Client: An arginine on a helix stands out at this site, offering a salt bridge to a binder. The target is an Lrp/AsnC family transcriptional regulator from Actinomadura syzygii: MVRAYVLIQVGTGEVLAHRAAIARVDGVVAVSAVVGPYDAIGLVEADTLDGLERITVEGIQAVAGVTRTITCPVRGSGTAIETSHRMTRRTPTEPPATAQTA

The starting nanobody, numbered sequentially along its chain, is: DVQLVESGGGLVQAGGSLGLSCAASGTISSIELMGWYRQAPGKQREMVATSNSGGKTNYADSAKGRFTISRDNAKNTVYLQMNSLKPEDTAVYYCNYLIEYSSGDFRKYWGQGTQVTVSS

Predicted structure:
């Protein structure tokens, strides 16, 4: 399971009008409207990095009104070592231990 | 914090019928979309049927005419009536809810899945 936050810009700035369509994209887990240089943040999950790119490019970017996305993969997601996160990591990935829930 | 629990799966002979249900627990604001998906061994998960808050339904071509989605909004429950079942309908069936919160945020939830096996 690979997870990413996707920063989403809507050309009109009317993200509330488009958030349902974004949320319906297969692989999108959650959509929050935000204040700042982008209009929404989506949480995306996929089985592979290629799948993640397909969700963002073919899914989210195809929603009418979406003009720009930035994909921020979650550090350490999709690795087999998540079950025994070891002392070899210098910086724990956020969020806490619940980050491995599907 | 929402949990979905599917029930109604099992073994059925070809040509038979089976009814699935999925109940949601927890604090639920507004359910924008309820749906059923399935995944057969070695295949990708596919949409079977969805029902939106306005009552509009959508079906995969493989389900049209045989399956009926319905919902009970008072119980936050979605149903899938499956008739004329075929061996190719054998899969794990998952329910999926898209919930809109009063903040305007959307969140998608999945059930654990229920096995449907259709024997010839």
């Amino acid at each position: 399971m690979v997870r990413a936050y996707v920063l989403i810009q809507v050309g009109t700035g009317e993200v509330l009008a488009h958030r349902a369509a974004i949320a319906r994209v297969d692989g999108v887990v959650a959509v929050s409207a935000v204040v700042g240089p982008y209009d929404a943040i989506g949480l995306v999950e996929a089985d592979t990095l290629d799948g993640l790119e397909r969700i963002t490019v073919e899914g989210i970017q195809a929603v009418a009104g979406v003009t720009r996305t930035i994909t921020c993969p979650v550090r350490g997601s999709g690795t087999a070592i998540e079950t025994s996160h070891r002392m070899t990591r210098r910086t724990p990935t956020e969020p806490p231990a619940t980050a491995q829930t599907a | 914090d929402v949990q979905l629990v599917e029930s109604g799966g099992g073994l059925v002979q070809a040509g038979g019928s089976l009814g699935l249900s999925c109940a949601a627990s927890g604090t639920i604001s507004s359910i924008e979309l309820m749906g059923w998906y399935r995944q057969a061994p070695g295949k990708q998960r596919e949409m079977v049927a969805t029902s939106n808050s306005g009552g509009k339904t959508n079906y995969a071509d493989s389900a049209k005419g045989r399956f009926t989605i319905s919902r009970d909004n008072a119980k936050n429950t979605v149903y899938l009536q499956m008739n004329s079942l075929k061996p190719e309908d054998t899969a794990v069936y998952y329910c999926n809810y898209l919930i809109e919160y009063s903040s305007g945020d959307f969140r998608k939830y999945w059930g654990q899945g229920t096995q449907v096996t259709v024997s010839s």

Consultant: That is target Arg24, on a helix flanked by a loop and a strand. Every structure and binding change here is computed, not measured.

Client: What does K108V do? Binder Lys108, in CDR3, hydrogen-bonds to the backbone of target Ala23, Val25 and Val28, and pairs backbones with Val29.

Consultant: Computed binding goes down sharply, and no reliable pose emerges. Valine probably cannot replace an amine that reaches the carbonyls at the helix's end.

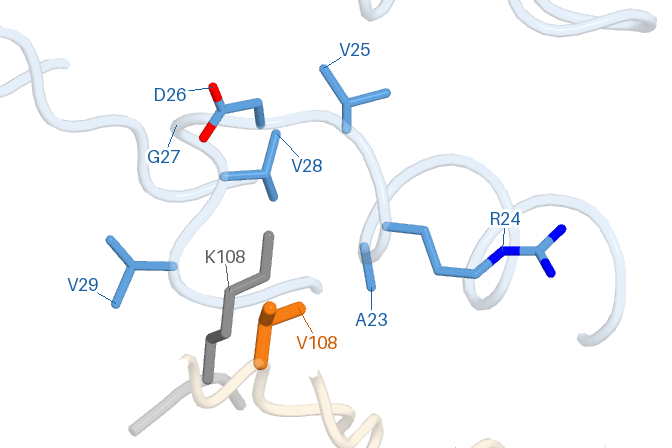
K108V beside target Ala23 through Val29, with the old side chain gray, the new orange and target residues blue. In every panel, a dashed line is a polar contact in that particular model; only those that persist from model to model count as bonds in the text.

Client: And G104E+K108R? Besides that lysine, it changes binder Gly104, whose backbone hydrogen-bonds to target Arg19.

Consultant: It scores below the start, with an uncertain pose. Positive charge at 108 may not suffice, or glutamate may strain the loop.

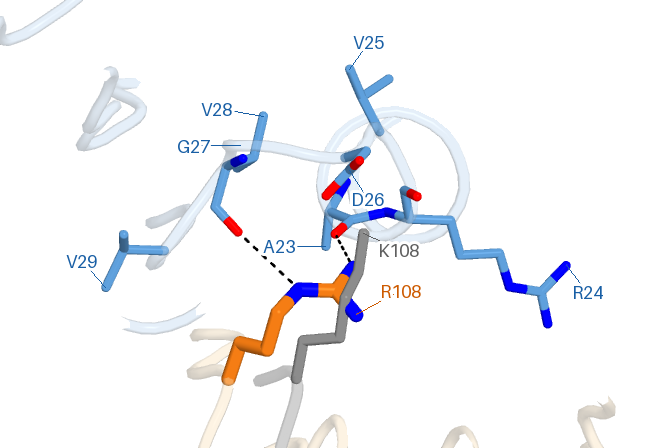
K108R with target Ala23 through Val29.

Client: F106W? Binder Phe106 lies against target Arg19, Ala20 and Ala23, and pairs backbones with Val31.

Consultant: It ranks far worse, without a dependable pose. The larger ring may be hard to seat in this design.

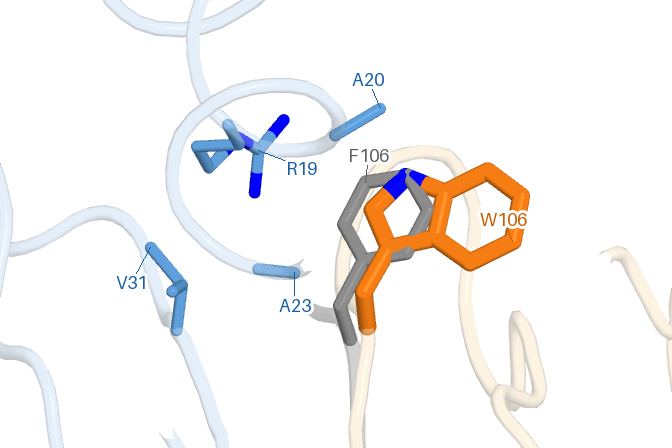
F106W with target Arg19, Ala20, Ala23 and Val31.

Client: L33W+L98Y? Binder Leu33, in CDR1, grazes target Arg24, while Leu98, in CDR3, rests on Ala23.

Consultant: The modelled interaction gets much weaker, and the pose is unresolved. Either ring could crowd the helix.

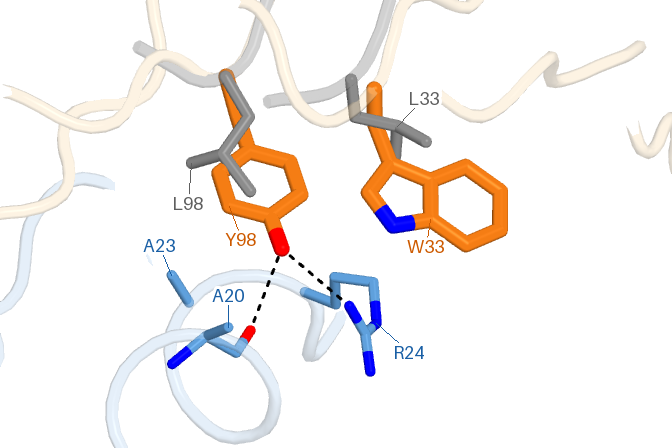
L33W+L98Y with target Ala20, Ala23 and Arg24.

Client: What about L33R, at that same lightly touching leucine?

Consultant: It is computed to be favorable and becomes the best design so far. Binder Arg33 lies against target Arg24. Despite their like charges, arginines can stack, which may explain the gain.

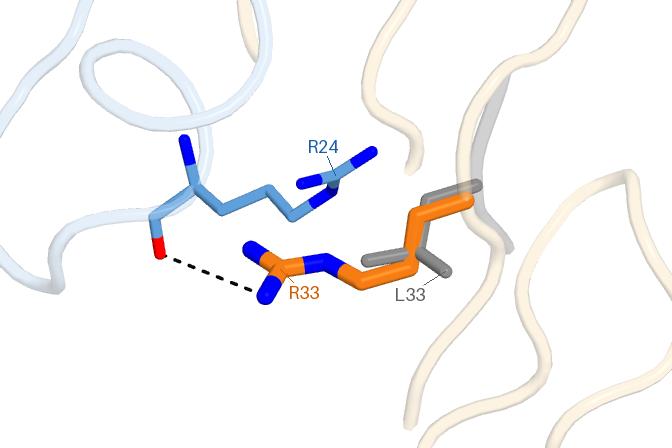
L33R with target Arg24.

Client: E32D+N52D? Binder Glu32 forms a salt bridge with target Arg24, and Asn52, in CDR2, only brushes it.

Consultant: Computed binding goes up, so both mutations join Arg33. Both aspartates bridge to Arg24, plausibly offsetting the positive charge of Arg33, now close by.

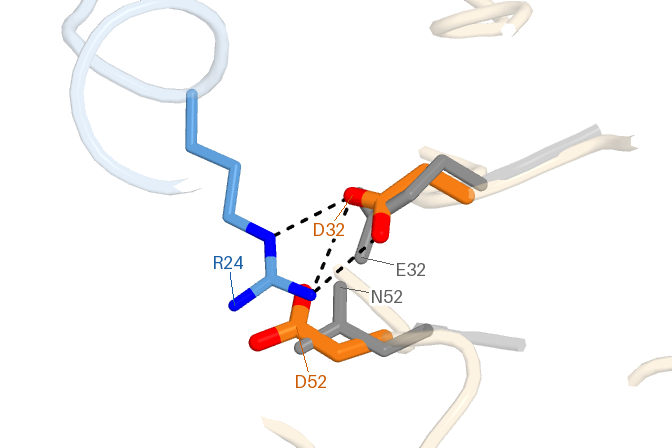
E32D+N52D with target Arg24.

Client: S102P? Binder Ser102, in CDR3, has no lasting target contact.

Consultant: It ranks level with the best design so far, so serine stays. Proline makes no lasting contact either.

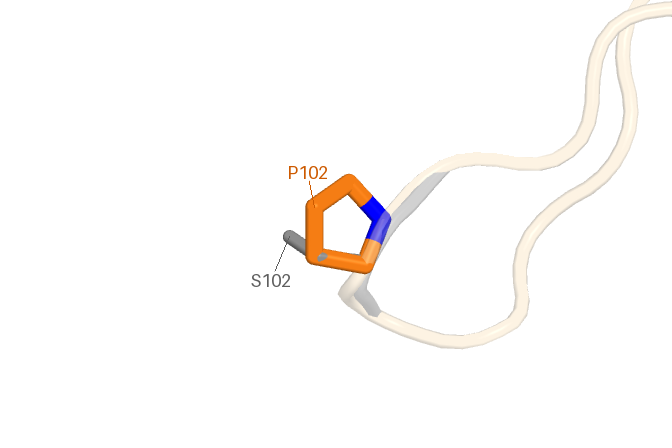
S102P, with the old binder laid onto the new pose and no target residue near enough to draw.

Client: L98T+D105F? Binder Leu98 now touches target Ala23 and Arg24, while Asp105 meets Ser32 and hydrogen-bonds to the Ala33 backbone.

Consultant: It scores far below the best design so far. Thr98 hardly reaches Ala23, Phe105 spreads over Ala30 to Ser32, and the pose moves, costing binder Tyr37 its hydrogen bond to target Asp26. The new packing apparently cannot repay those losses.

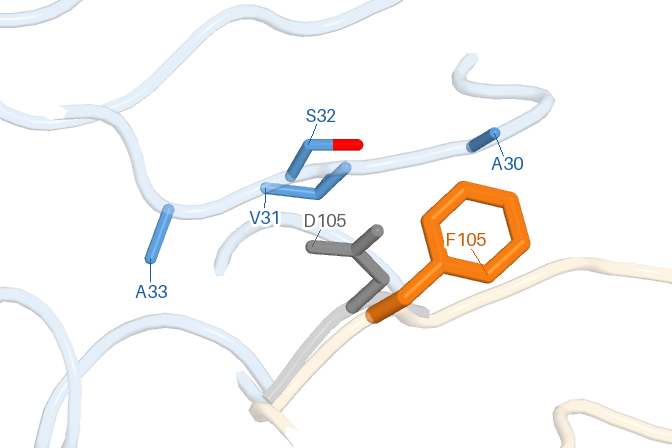
D105F with target Ala30 through Ala33.

Client: D105K+R107F? That takes the same aspartate, plus binder Arg107, which rests on target Ala30.

Consultant: It is computed to be strongly unfavorable. Phe107 still meets Ala30, but Lys105 only skims Arg19, Val31 and Ser32. The lost hydrogen bond and a positive charge near Arg19 may contribute.

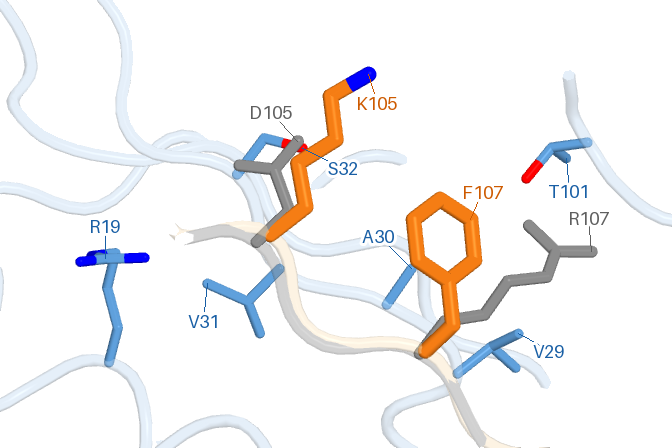
D105K+R107F, with the old binder laid onto the new pose, near target Arg19 and Val29 through Ser32.

Client: What does F106W do in the current design, where phenylalanine has its original contacts?

Consultant: Computed binding is essentially unchanged, and Phe106 stays. Tryptophan keeps those contacts. Binder Arg33 leaves target Arg24 for a salt bridge with Asp26, and binder Asp105 bridges to Arg19. The ring's earlier penalty therefore seems to depend on the surrounding design.

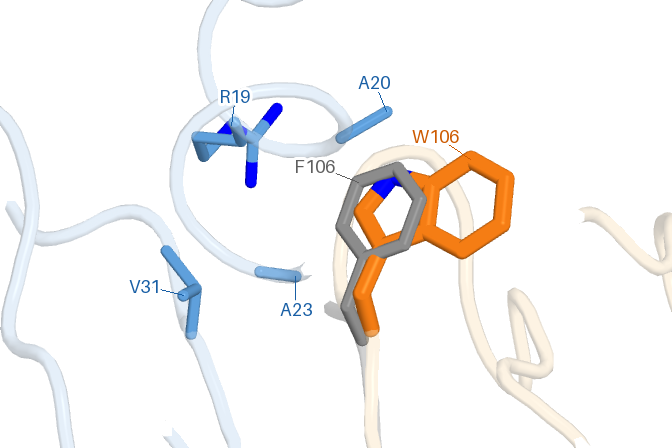
F106W with target Arg19, Ala20, Ala23 and Val31.

Client: D105A+R107Y? These binder residues meet the target strand, the aspartate at Ser32 and Ala33, the arginine at Ala30.

Consultant: The modelled interaction gets weaker. Both replacements touch the strand, but the Ala33 hydrogen bond disappears and the pose shifts. A salt bridge from binder Glu100 to Arg19 apparently does not compensate.

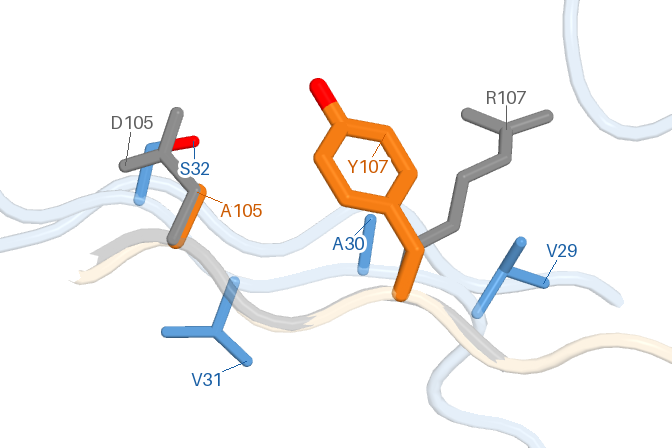
D105A+R107Y, with the old binder laid onto the new pose, beside target Val29 through Ser32.

Client: R33N+F106M? Binder Arg33 leans on target Arg24, and Phe106 covers Arg19, Ala20 and Ala23.

Consultant: It ranks worse. Methionine keeps the ring's partners, but Asn33 scarcely reaches Arg24, and the hydrogen bonds to target Asp26 and Ala33 go. Thinner packing at either position could be responsible.

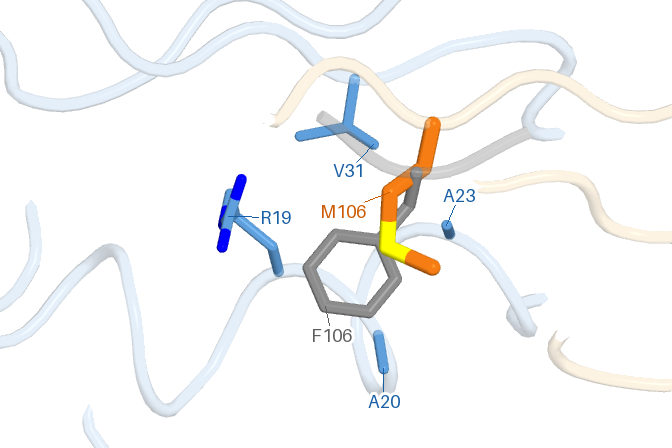
F106M with target Arg19, Ala20, Ala23 and Val31.

Client: D52Y? Binder Asp52 both touches and forms a salt bridge with target Arg24.

Consultant: It scores about the same, so aspartate stays. Tyrosine lies against Arg24 in a shifted pose, and Arg33 disengages. Ring packing and relief of like charges may balance the lost bridge.

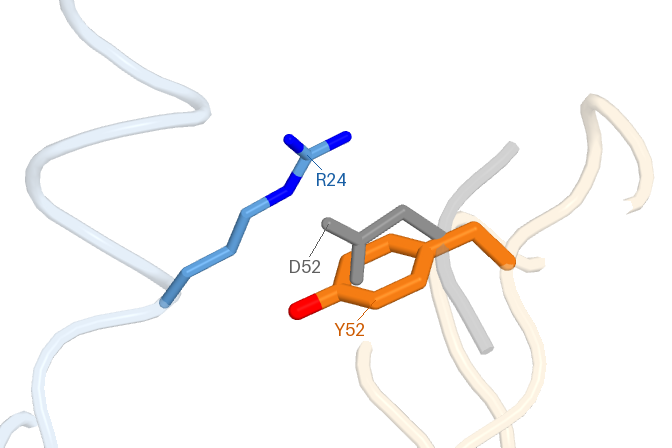
D52Y with target Arg24.

Client: E100V+S103T? Binder Glu100 bridged to target Arg19 at the start, but neither CDR3 residue now has a steady contact.

Consultant: The modelled interaction gets stronger, and both mutations are carried forward. Neither new residue holds a target contact, so the interface does not explain it. Beta-branched side chains might steady the loop.

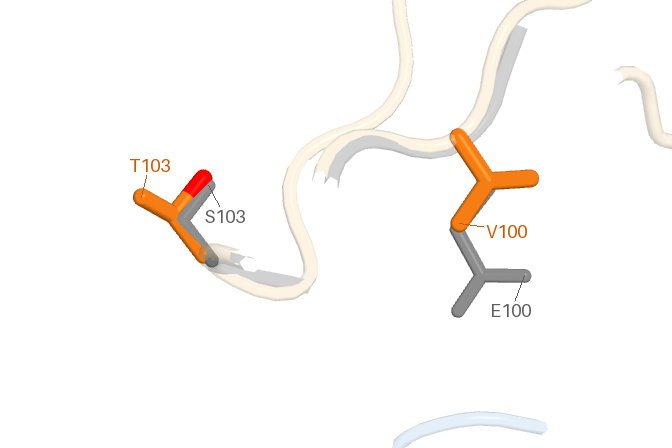
E100V+S103T, with no target residue near enough to draw.

Client: D32E+D52Q? Both binder aspartates bridge to target Arg24.

Consultant: Computed binding goes down. Glu32 keeps its bridge, but Gln52 makes no stable contact, and binder Arg33 and Leu98 leave Arg24. The cluster around that arginine seems to loosen.

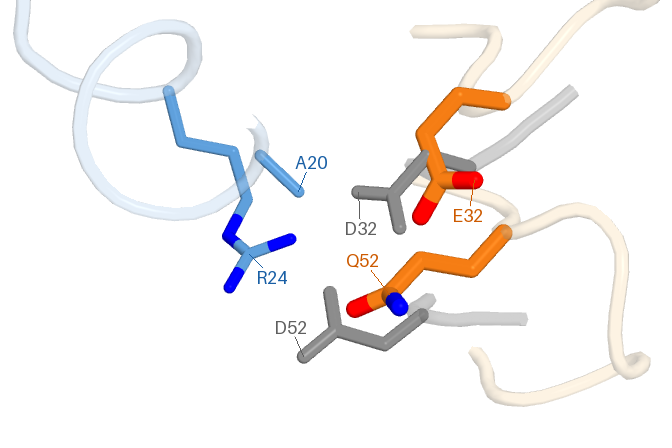
D32E+D52Q with target Ala20 and Arg24.

Client: D52N+L98F? That replaces one bridge to target Arg24 and the leucine touching Ala23 and Arg24.

Consultant: It ranks far worse, with no trustworthy pose. Since tyrosine is tolerated at 52, crowding at 98 is a plausible cause, though the mutations are not separated.

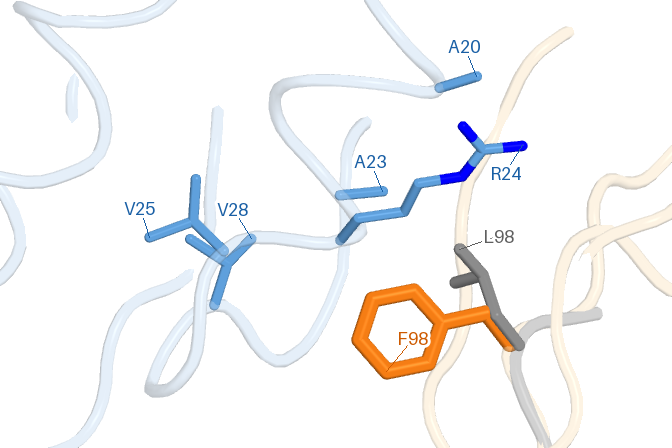
L98F, laid onto the earlier design's pose, with target Ala20, Ala23, Arg24, Val25 and Val28.

Client: D32E+R33L? Binder Asp32 bridges to target Arg24, and Arg33 rests against it.

Consultant: It is computed to be unfavorable. Both replacements still meet Arg24, but binder Asp52 loses its bridge and Leu98 its contact there. The longer glutamate may hold the arginine differently.

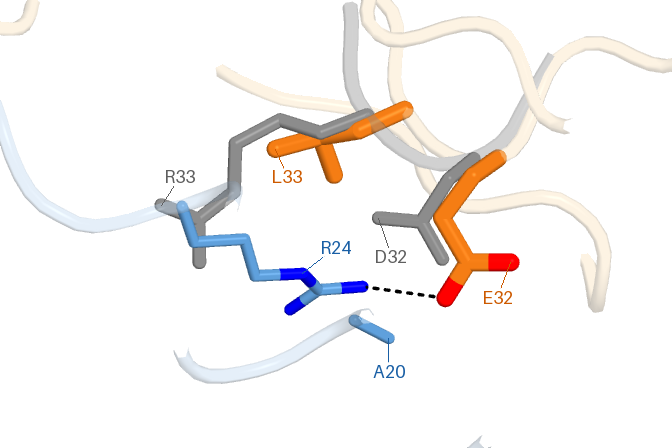
D32E+R33L with target Ala20 and Arg24.

Client: D32E+R107D? That changes the same aspartate and the binder arginine on target Ala30.

Consultant: It scores far below the best design so far. Asp107 only grazes Val29 and Ala30, and the pose shifts. Glu32 keeps its bridge, but binder Asp52 loses its own, and Leu98 and Lys108 come off Arg24. A short acid may cover the strand poorly.

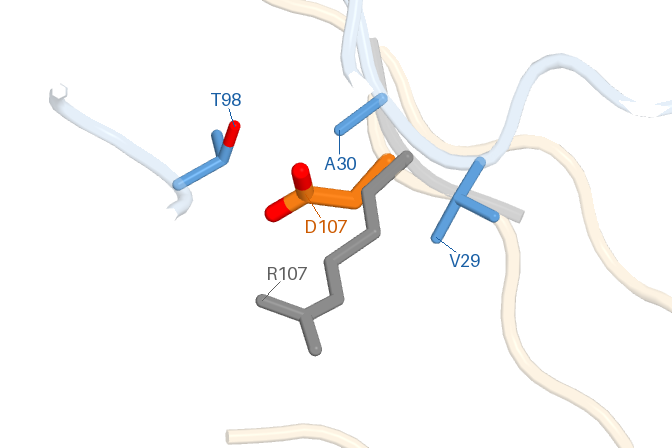
R107D with target Val29, Ala30 and Thr98.

Client: Which design is best overall?

Consultant: The one carrying E32D+L33R+N52D+E100V+S103T, which ranks far better than the start and has a confidently predicted interface: DVQLVESGGGLVQAGGSLGLSCAASGTISSIDRMGWYRQAPGKQREMVATSDSGGKTNYADSAKGRFTISRDNAKNTVYLQMNSLKPEDTAVYYCNYLIVYSTGDFRKYWGQGTQVTVSS

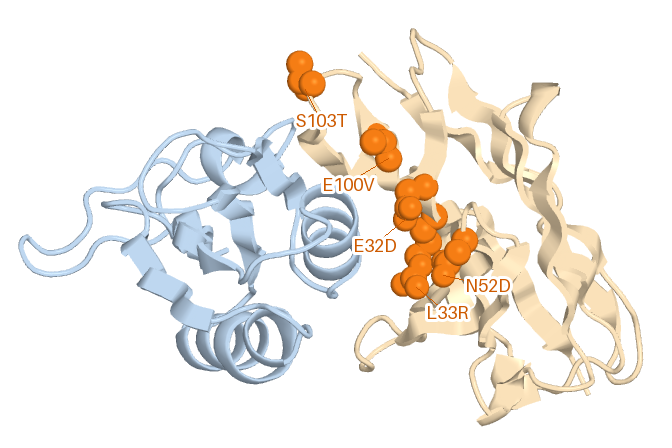
The final complex, target pale blue and binder pale orange, with side chains that differ from the start as orange spheres.

Client: What does this target want from a binder?

Consultant: The predictions favor surrounding target Arg24 with short acids at binder positions 32 and 52 and arginine at 33, though tyrosine also serves at 52. They favor CDR3 pairing backbones with target Val29 and Val31, with lysine at 108 reaching the helix's end and phenylalanine at 106 covering its face. Tryptophan there is tolerated in one setting only.

They also favor keeping binder Leu98 against the helix and Asp105 and Arg107 along the strand, and they prefer Val100 with Thr103 in the loop. They disfavor valine at 108 most directly. Mutants with rings or threonine at 98, without the acid at 105, or with glutamate restored at 32 also rank worse, although each of those changes comes paired with another.